The target is a bacterial DUF2695 domain-containing protein, or possibly one domain of it: MPLSRELFFDLFDFLDVELEYQACQDDFLLTRTFLEEHNVDVETVRDFLEANGAYCDCEVLFNVAERFEE

The starting binder is a nanobody (VHH): EVQLVESGGGLVQPGGSLRLSCAASGGTVSTGWIGWFRQAPGKEREFVAAIRTSVGSTAYADSVKGRFTISADNSKNTAYLQMNSLKPEDTAVYYCAKYYRSGRFDWGQGTLVTVSS

Modelled complex:
Amino acid sequence: MPLSRELFFDLFDFLDVELEYQACQDDFLLTRTFLEEHNVDVETVRDFLEANGAYCDCEVLFNVAERFEE
Amino acid sequence: EVQLVESGGGLVQPGGSLRLSCAASGGTVSTGWIGWFRQAPGKEREFVAAIRTSVGSTAYADSVKGRFTISADNSKNTAYLQMNSLKPEDTAVYYCAKYYRSGRFDWGQGTLVTVSS
Repeated sequence: MPLSRELFFDLFDFLDVELEYQACQDDFLLTRTFLEEHNVDVETVRDFLEANGAYCDCEVLFNVAERFEE
Repeated sequence: EVQLVESGGGLVQPGGSLRLSCAASGGTVSTGWIGWFRQAPGKEREFVAAIRTSVGSTAYADSVKGRFTISADNSKNTAYLQMNSLKPEDTAVYYCAKYYRSGRFDWGQGTLVTVSS
């Protein structure tokens, strides 16, 4: 995994809050914002996200989080 | 704990429409996200649509945008998925899900949708 499980769950919580009030733009805008705040380049994570079915912020929240389900 | 019960699945021809319902009990649809995932044979379960019922915000997978509409009736504790312009690739078991923070989901048992001539 390109991030710790803990950091992925923090990302999901960030996206949950942000997507409540702004629409997904069919890109990784919000995900990039979160990762940059944690000194991570989205390009180091992109292949993992796409391999788990995520091509935009809402798919990161829902497709990737579903794969982390216990 | 919330219990989710899906209904409305069935056989439909390509180009047809179908409406799925998800009734919740033991909890509410008015918090968090409630939505739908689907799983076709031999494929990973994938996100379809979700609604955050407190404010009405919606999210859709790219493959269903413009064809599917998610809604909720908080007074009936029920979410709905209107599926229009159905295609054979929409064939799957459709699962209602409630998403909680930090990657936690509750799942229904699924309803089968078959799109075939």

The site is mostly helical, with a nonpolar patch (Leu19, Leu61, Phe62, Ala65) among acidic residues (Asp13, Asp16, Glu20, Glu66, Glu69). The binder covers it with all three CDRs and with framework residues such as Phe37, Phe47 and Trp107. Numbering runs sequentially along each chain, without an antibody scheme.

The structures and binding effects below, however plausible, are computed rather than measured. Each variant is compared with the parent, the best design up to that point.

## Variant 1: S102G

As far as binding the target goes, S102G is predicted to be beneficial. Ser102 in CDR3 hydrogen-bonds to target Asp13 through both backbone and side chain. Glycine keeps the backbone bond, and binder Arg101 now packs against Asp13. The hydroxyl seems dispensable, and glycine's flexibility may help the loop settle. This variant becomes the parent.

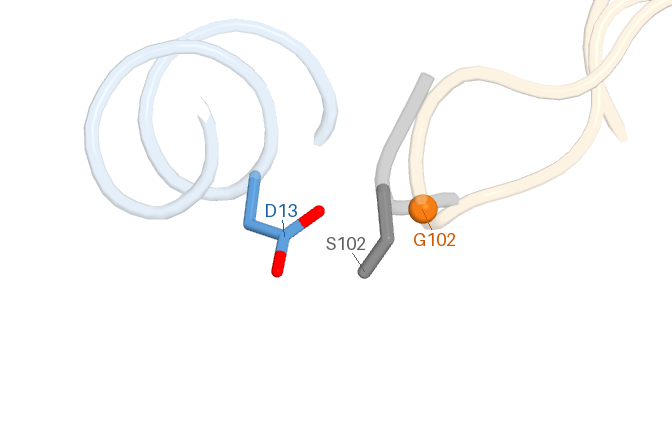
S102G beside target Asp13, with the old side chain in gray, the new in orange and target residues in blue. The close-ups each come from a single predicted structure, whose polar contacts are dashed; a bond that most other predictions lack is treated as absent in the text.

## Variant 2: W33L+S57H

If the binder undergoes W33L+S57H, its complex with the target is expected to form far less readily. In the parent, Trp33 of CDR1 hydrogen-bonds to target Asp16 and lies against Leu19 and Phe62, while Ser57 of CDR2 bonds to the backbone of target Glu20. The variant has no reliable modelled pose. Leucine lacks the indole's breadth and donor, and histidine may crowd its neighbors, but their effects cannot be separated here.

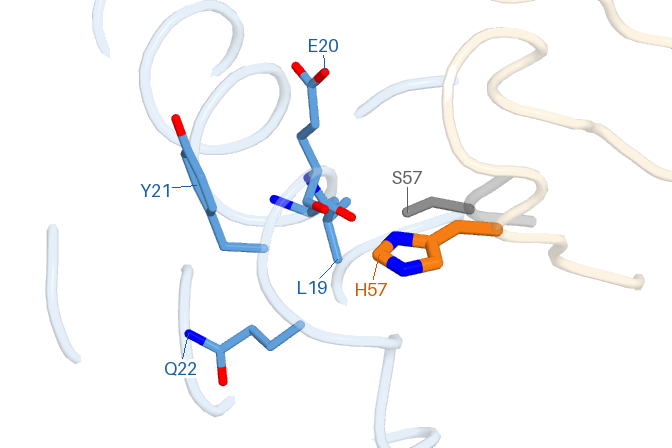
The S57H change near target Leu19, Glu20, Tyr21 and Gln22.

## Variant 3: I34M

Predicted affinity for I34M: improved. Neither isoleucine nor methionine at this CDR1 position makes steady contact with the target, and binder Ser57 actually stops packing on target Glu20. The contacts do not explain the gain, which may arise within the nanobody's own fold. Met34 is carried forward.

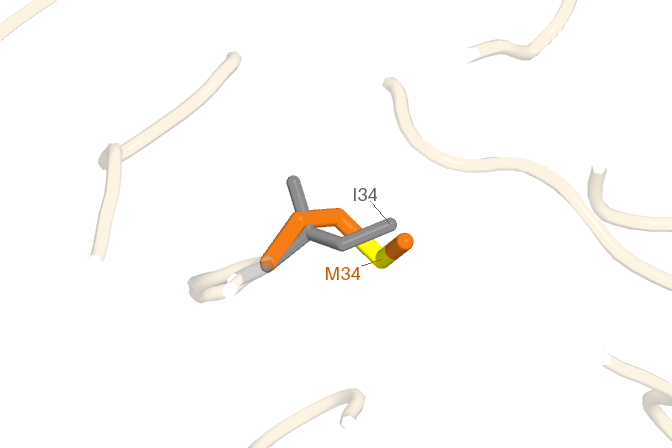
I34M, with no target residue close enough to be drawn.

## Variant 4: R101D+G102D

What R101D+G102D does, in the prediction, is reduce binding. In CDR3, Arg101 only grazes target Asp13 and Asp16, and Gly102 makes the backbone bond to Asp13. Afterwards Asp101 sits near the like charge of Asp16, and Asp102 has no lasting contact. Repulsion and the lost bond could both contribute, so the parent stays.

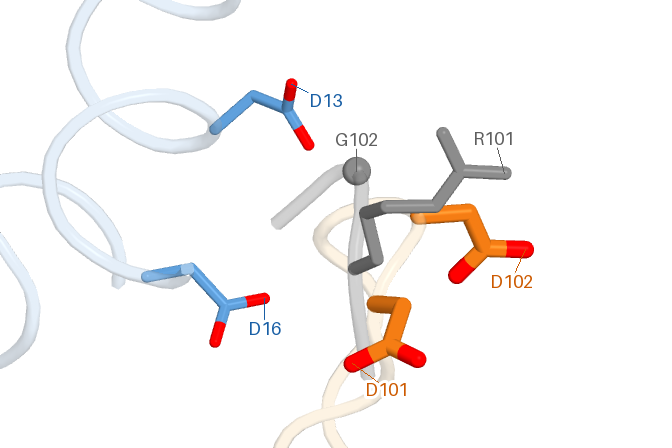
R101D+G102D beside target Asp13 and Asp16.

## Variant 5: R52V

For R52V, predicted binding worsens. Arg52 in CDR2 forms salt bridges with target Asp16 and Glu20. Valine still packs against Glu20 but cannot pair with either carboxylate, which suggests that the positive charge matters here. Arg52 stays.

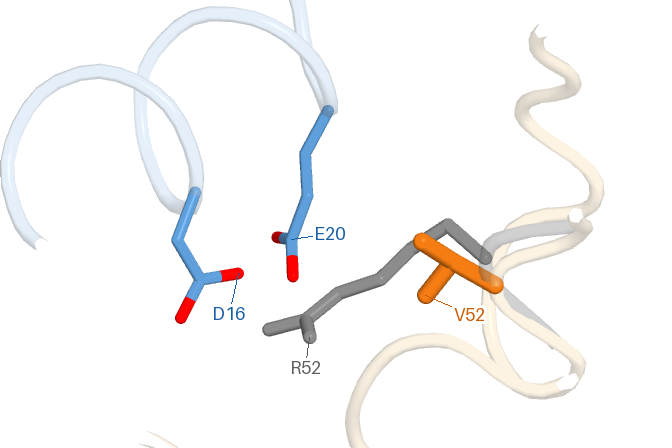
R52V facing target Asp16 and Glu20.

## Variant 6: G102L

Per the model, G102L probably lowers affinity for the target, and by a wide margin. The backbone bond from this CDR3 position to target Asp13 survives, and binder Arg101 even gains a salt bridge to Asp13, so contacts do not account for the drop. Since glycine also outdoes serine, the loop may favor a shape that side chains make costly. Gly102 remains.

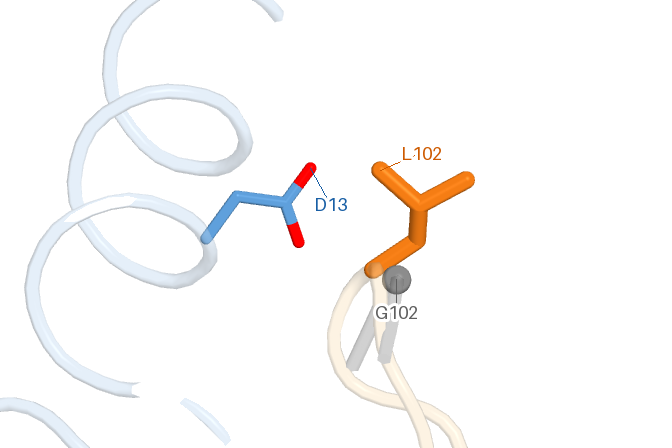
G102L next to target Asp13.

## Variant 7: Y99R

For target binding, Y99R is predicted to be detrimental. Tyr99 in CDR3 rests on target Leu61 and Phe62. Arginine keeps that packing and adds a salt bridge to Asp16, while binder Phe105 gains a backbone hydrogen bond to target Glu69. However, binder Trp33 loses its bond to Asp16, and framework Glu44 and Arg45 lose contacts with target Arg67. The new bridge may come at the expense of existing interactions, and the change is dropped.

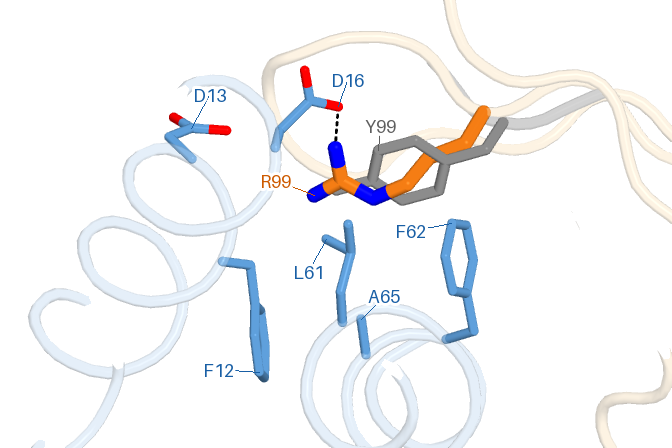
Y99R among target Phe12, Asp13, Asp16, Leu61, Phe62 and Ala65.

## Variant 8: F105R

With F105R, the complex is expected to form much less readily. Phe105 in CDR3 lies across target Ala65, Glu66 and Glu69, and with arginine no dependable pose emerges. Although the glutamates might seem to invite a positive charge, their side chains also offer nonpolar carbons, which a flat ring probably covers better. Phe105 is kept.

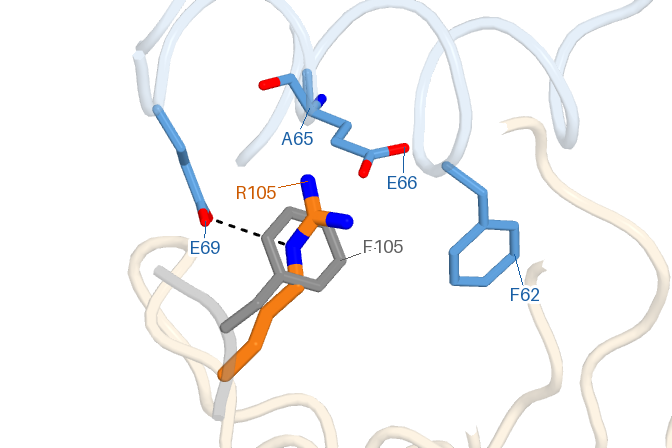
F105R near target Phe62, Ala65, Glu66 and Glu69.

## Variant 9: S54E

Predicted affinity for S54E: essentially unaltered. Ser54 in CDR2 just brushes target Glu20, and glutamate makes no steady contact. Elsewhere, binder Phe105 gains a backbone bond to target Glu69 as Trp107 loses its packing there. Position 54 appears peripheral enough to tolerate an acid, but the parent stands.

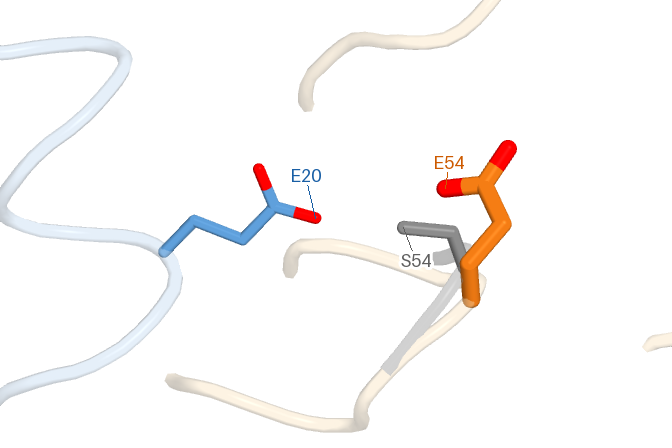
S54E near target Glu20.

## Variant 10: R101Q+F105Y

What R101Q+F105Y is predicted to do is sharply reduce binding. Gln101 packs on target Asp13, which arginine only skimmed. Tyr105 hydrogen-bonds to the backbone of target Phe62 and keeps the packing on Glu66 and Glu69, but loses Ala65. Binder Arg45 gains a salt bridge to Glu69. The removed charge or the added hydroxyl could be responsible, and neither CDR3 change is retained.

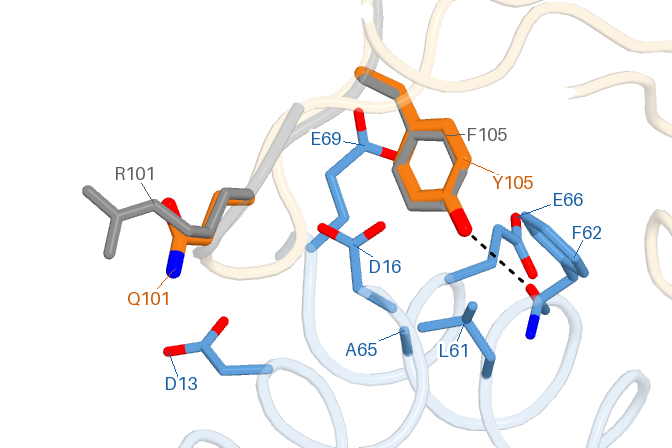
R101Q+F105Y with target Asp13, Asp16, Leu61, Phe62, Ala65, Glu66 and Glu69.

## Variant 11: Y99N

In the case of Y99N, computed binding worsens. Tyrosine reaches both Leu61 and Phe62 of the target, whereas asparagine reaches only Phe62. Binder Arg101 gains packing on target Asp16, apparently without compensating. A short polar side chain probably covers this nonpolar patch poorly, and the parent is unchanged.

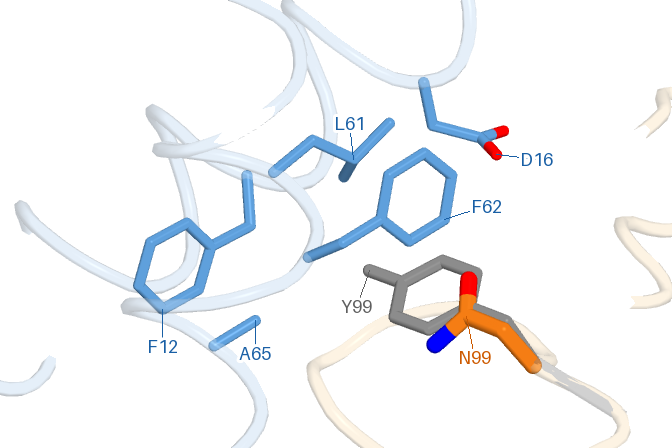
Y99N among target Phe12, Asp16, Leu61, Phe62 and Ala65.

## Variant 12: W33V

Per the model, W33V probably lowers affinity greatly. The variant cannot be placed on the target with confidence. Valine can neither donate a hydrogen bond to target Asp16 nor match the indole's reach over Leu19 and Phe62. Here replacing Trp33 alone is enough for a large loss, which marks it as a likely anchor. It stays.

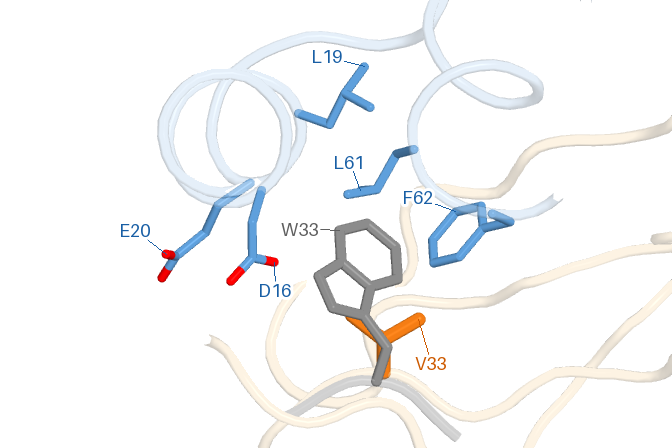
W33V facing target Asp16, Leu19, Glu20, Leu61 and Phe62.

## Variant 13: A59L+G103A

As far as binding goes, A59L+G103A is predicted to be beneficial. In CDR2, Ala59 touches only target Cys58, while leucine also reaches Leu19 and Phe62. In CDR3, Gly103 hardly meets target Phe9 and Ala65, while alanine packs on both and on Phe12.

Binder Trp33 and Phe47 gain packing on target Glu20 and Cys58 respectively, and Arg101 gains a salt bridge to Asp13, though Arg45 loses its backbone bond to Arg67. Both changes plausibly fill nonpolar gaps, but neither can be credited alone. They enter the parent together.

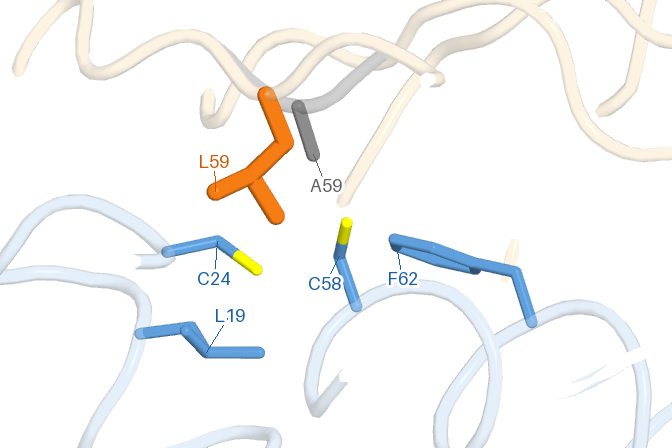
The A59L change beside target Leu19, Cys24, Cys58 and Phe62.

## Variant 14: V55S

If the binder undergoes V55S, the complex is expected to form about as readily. Val55 in CDR2 packs on target Glu20. Serine does too and adds a hydrogen bond, while binder Ser57 regains its packing on Glu20. The new bond may simply replace one to water, for little net gain. Val55 remains.

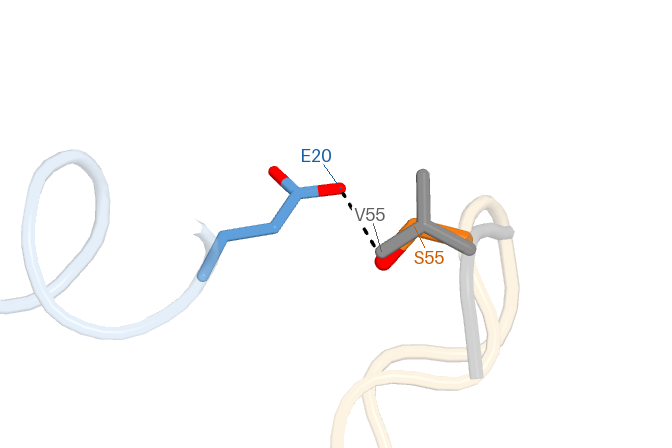
V55S against target Glu20.

## Variant 15: F105N

Predicted affinity for F105N: severely compromised. The ring that covers target Ala65, Glu66 and Glu69 gives way to a small amide, and no trustworthy pose results. As with arginine, a polar group seems unable to replace that broad nonpolar face. The change is discarded.

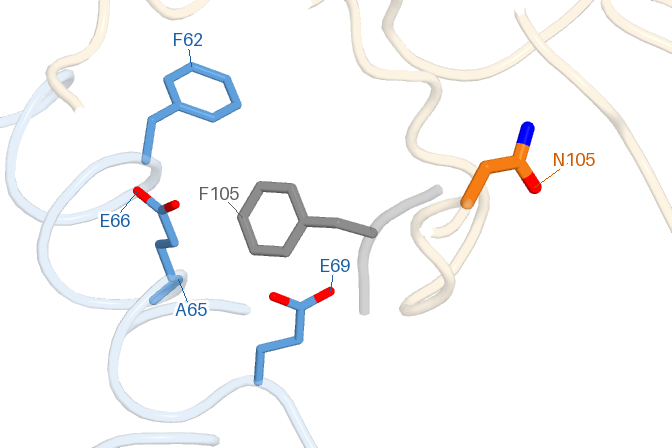
F105N laid onto the earlier design's pose, near target Phe62, Ala65, Glu66 and Glu69.

## Variant 16: Y99K

What Y99K does, by prediction, is boost binding. Like tyrosine, lysine packs on target Leu61 and Phe62, and it shows no salt bridge. Binder Trp33 now reaches Leu61, and Ala103 gains packing on target Phe68 and a backbone-to-backbone hydrogen bond with Glu70.

Lysine is longer than asparagine and slimmer than arginine, so it may cover the patch while letting its neighbors settle. Those alternatives were tried in an earlier parent, however, so the comparison is imperfect. Lys99 is carried forward.

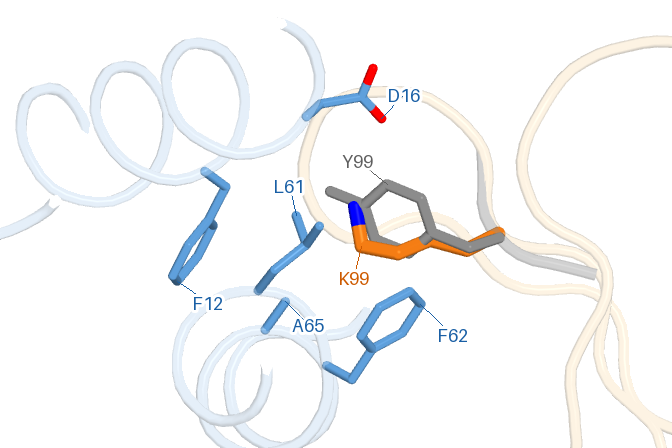
Y99K among target Phe12, Asp16, Leu61, Phe62 and Ala65.

## Variant 17: F105Y

With F105Y on its own, predicted binding worsens. Tyrosine keeps the packing on target Ala65, Glu66 and Glu69 and adds hydrogen bonds to the backbone of Phe62 and Glu66. Contacts alone do not explain the loss, but burying a hydroxyl may cost more than those bonds repay. Phe105 stays.

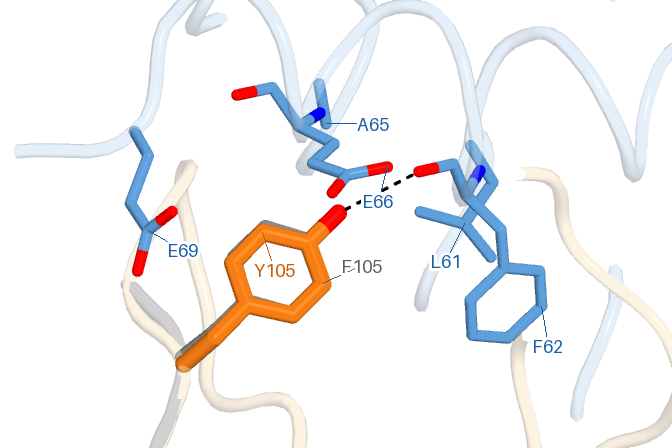
F105Y beside target Leu61, Phe62, Ala65, Glu66 and Glu69.

## The final design and the target's preferences

The best design carries I34M+A59L+Y99K+S102G+G103A: EVQLVESGGGLVQPGGSLRLSCAASGGTVSTGWMGWFRQAPGKEREFVAAIRTSVGSTLYADSVKGRFTISADNSKNTAYLQMNSLKPEDTAVYYCAKKYRGARFDWGQGTLVTVSS

Its modelled interface is confident, and it is predicted to bind far better than the starting nanobody.

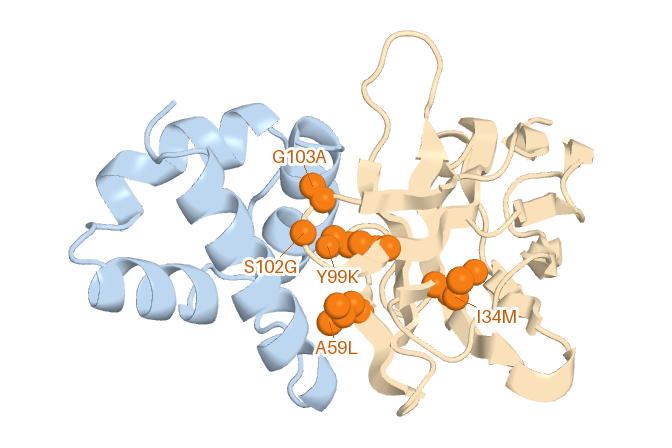
The final complex, with the target in pale blue, the binder in pale orange and side chains that differ from the start as orange spheres.

The predictions favor close nonpolar coverage of target Leu19, Leu61, Phe62 and Ala65. Binder Trp33 and Phe105 appear to carry the interface, with untested framework residues Phe37, Phe47 and Trp107 packing alongside. Leu59 and Ala103, favored as a pair, extend that coverage. Position 99 does best with the long, slender lysine, and Met34 helps without steady target contact.

At the acidic rim, the predictions favor Arg52 facing target Asp16 and Glu20, and glycine at 102, bonding to Asp13 through its backbone. Binder positions 54 and 55 tolerate the polar changes tried.

They disfavor small aliphatic residues at 33, polar groups at 105, arginine or asparagine at 99, bulk at 102, and paired acids at 101 and 102. On this target, an added hydrogen bond or salt bridge does not by itself promise better predicted binding.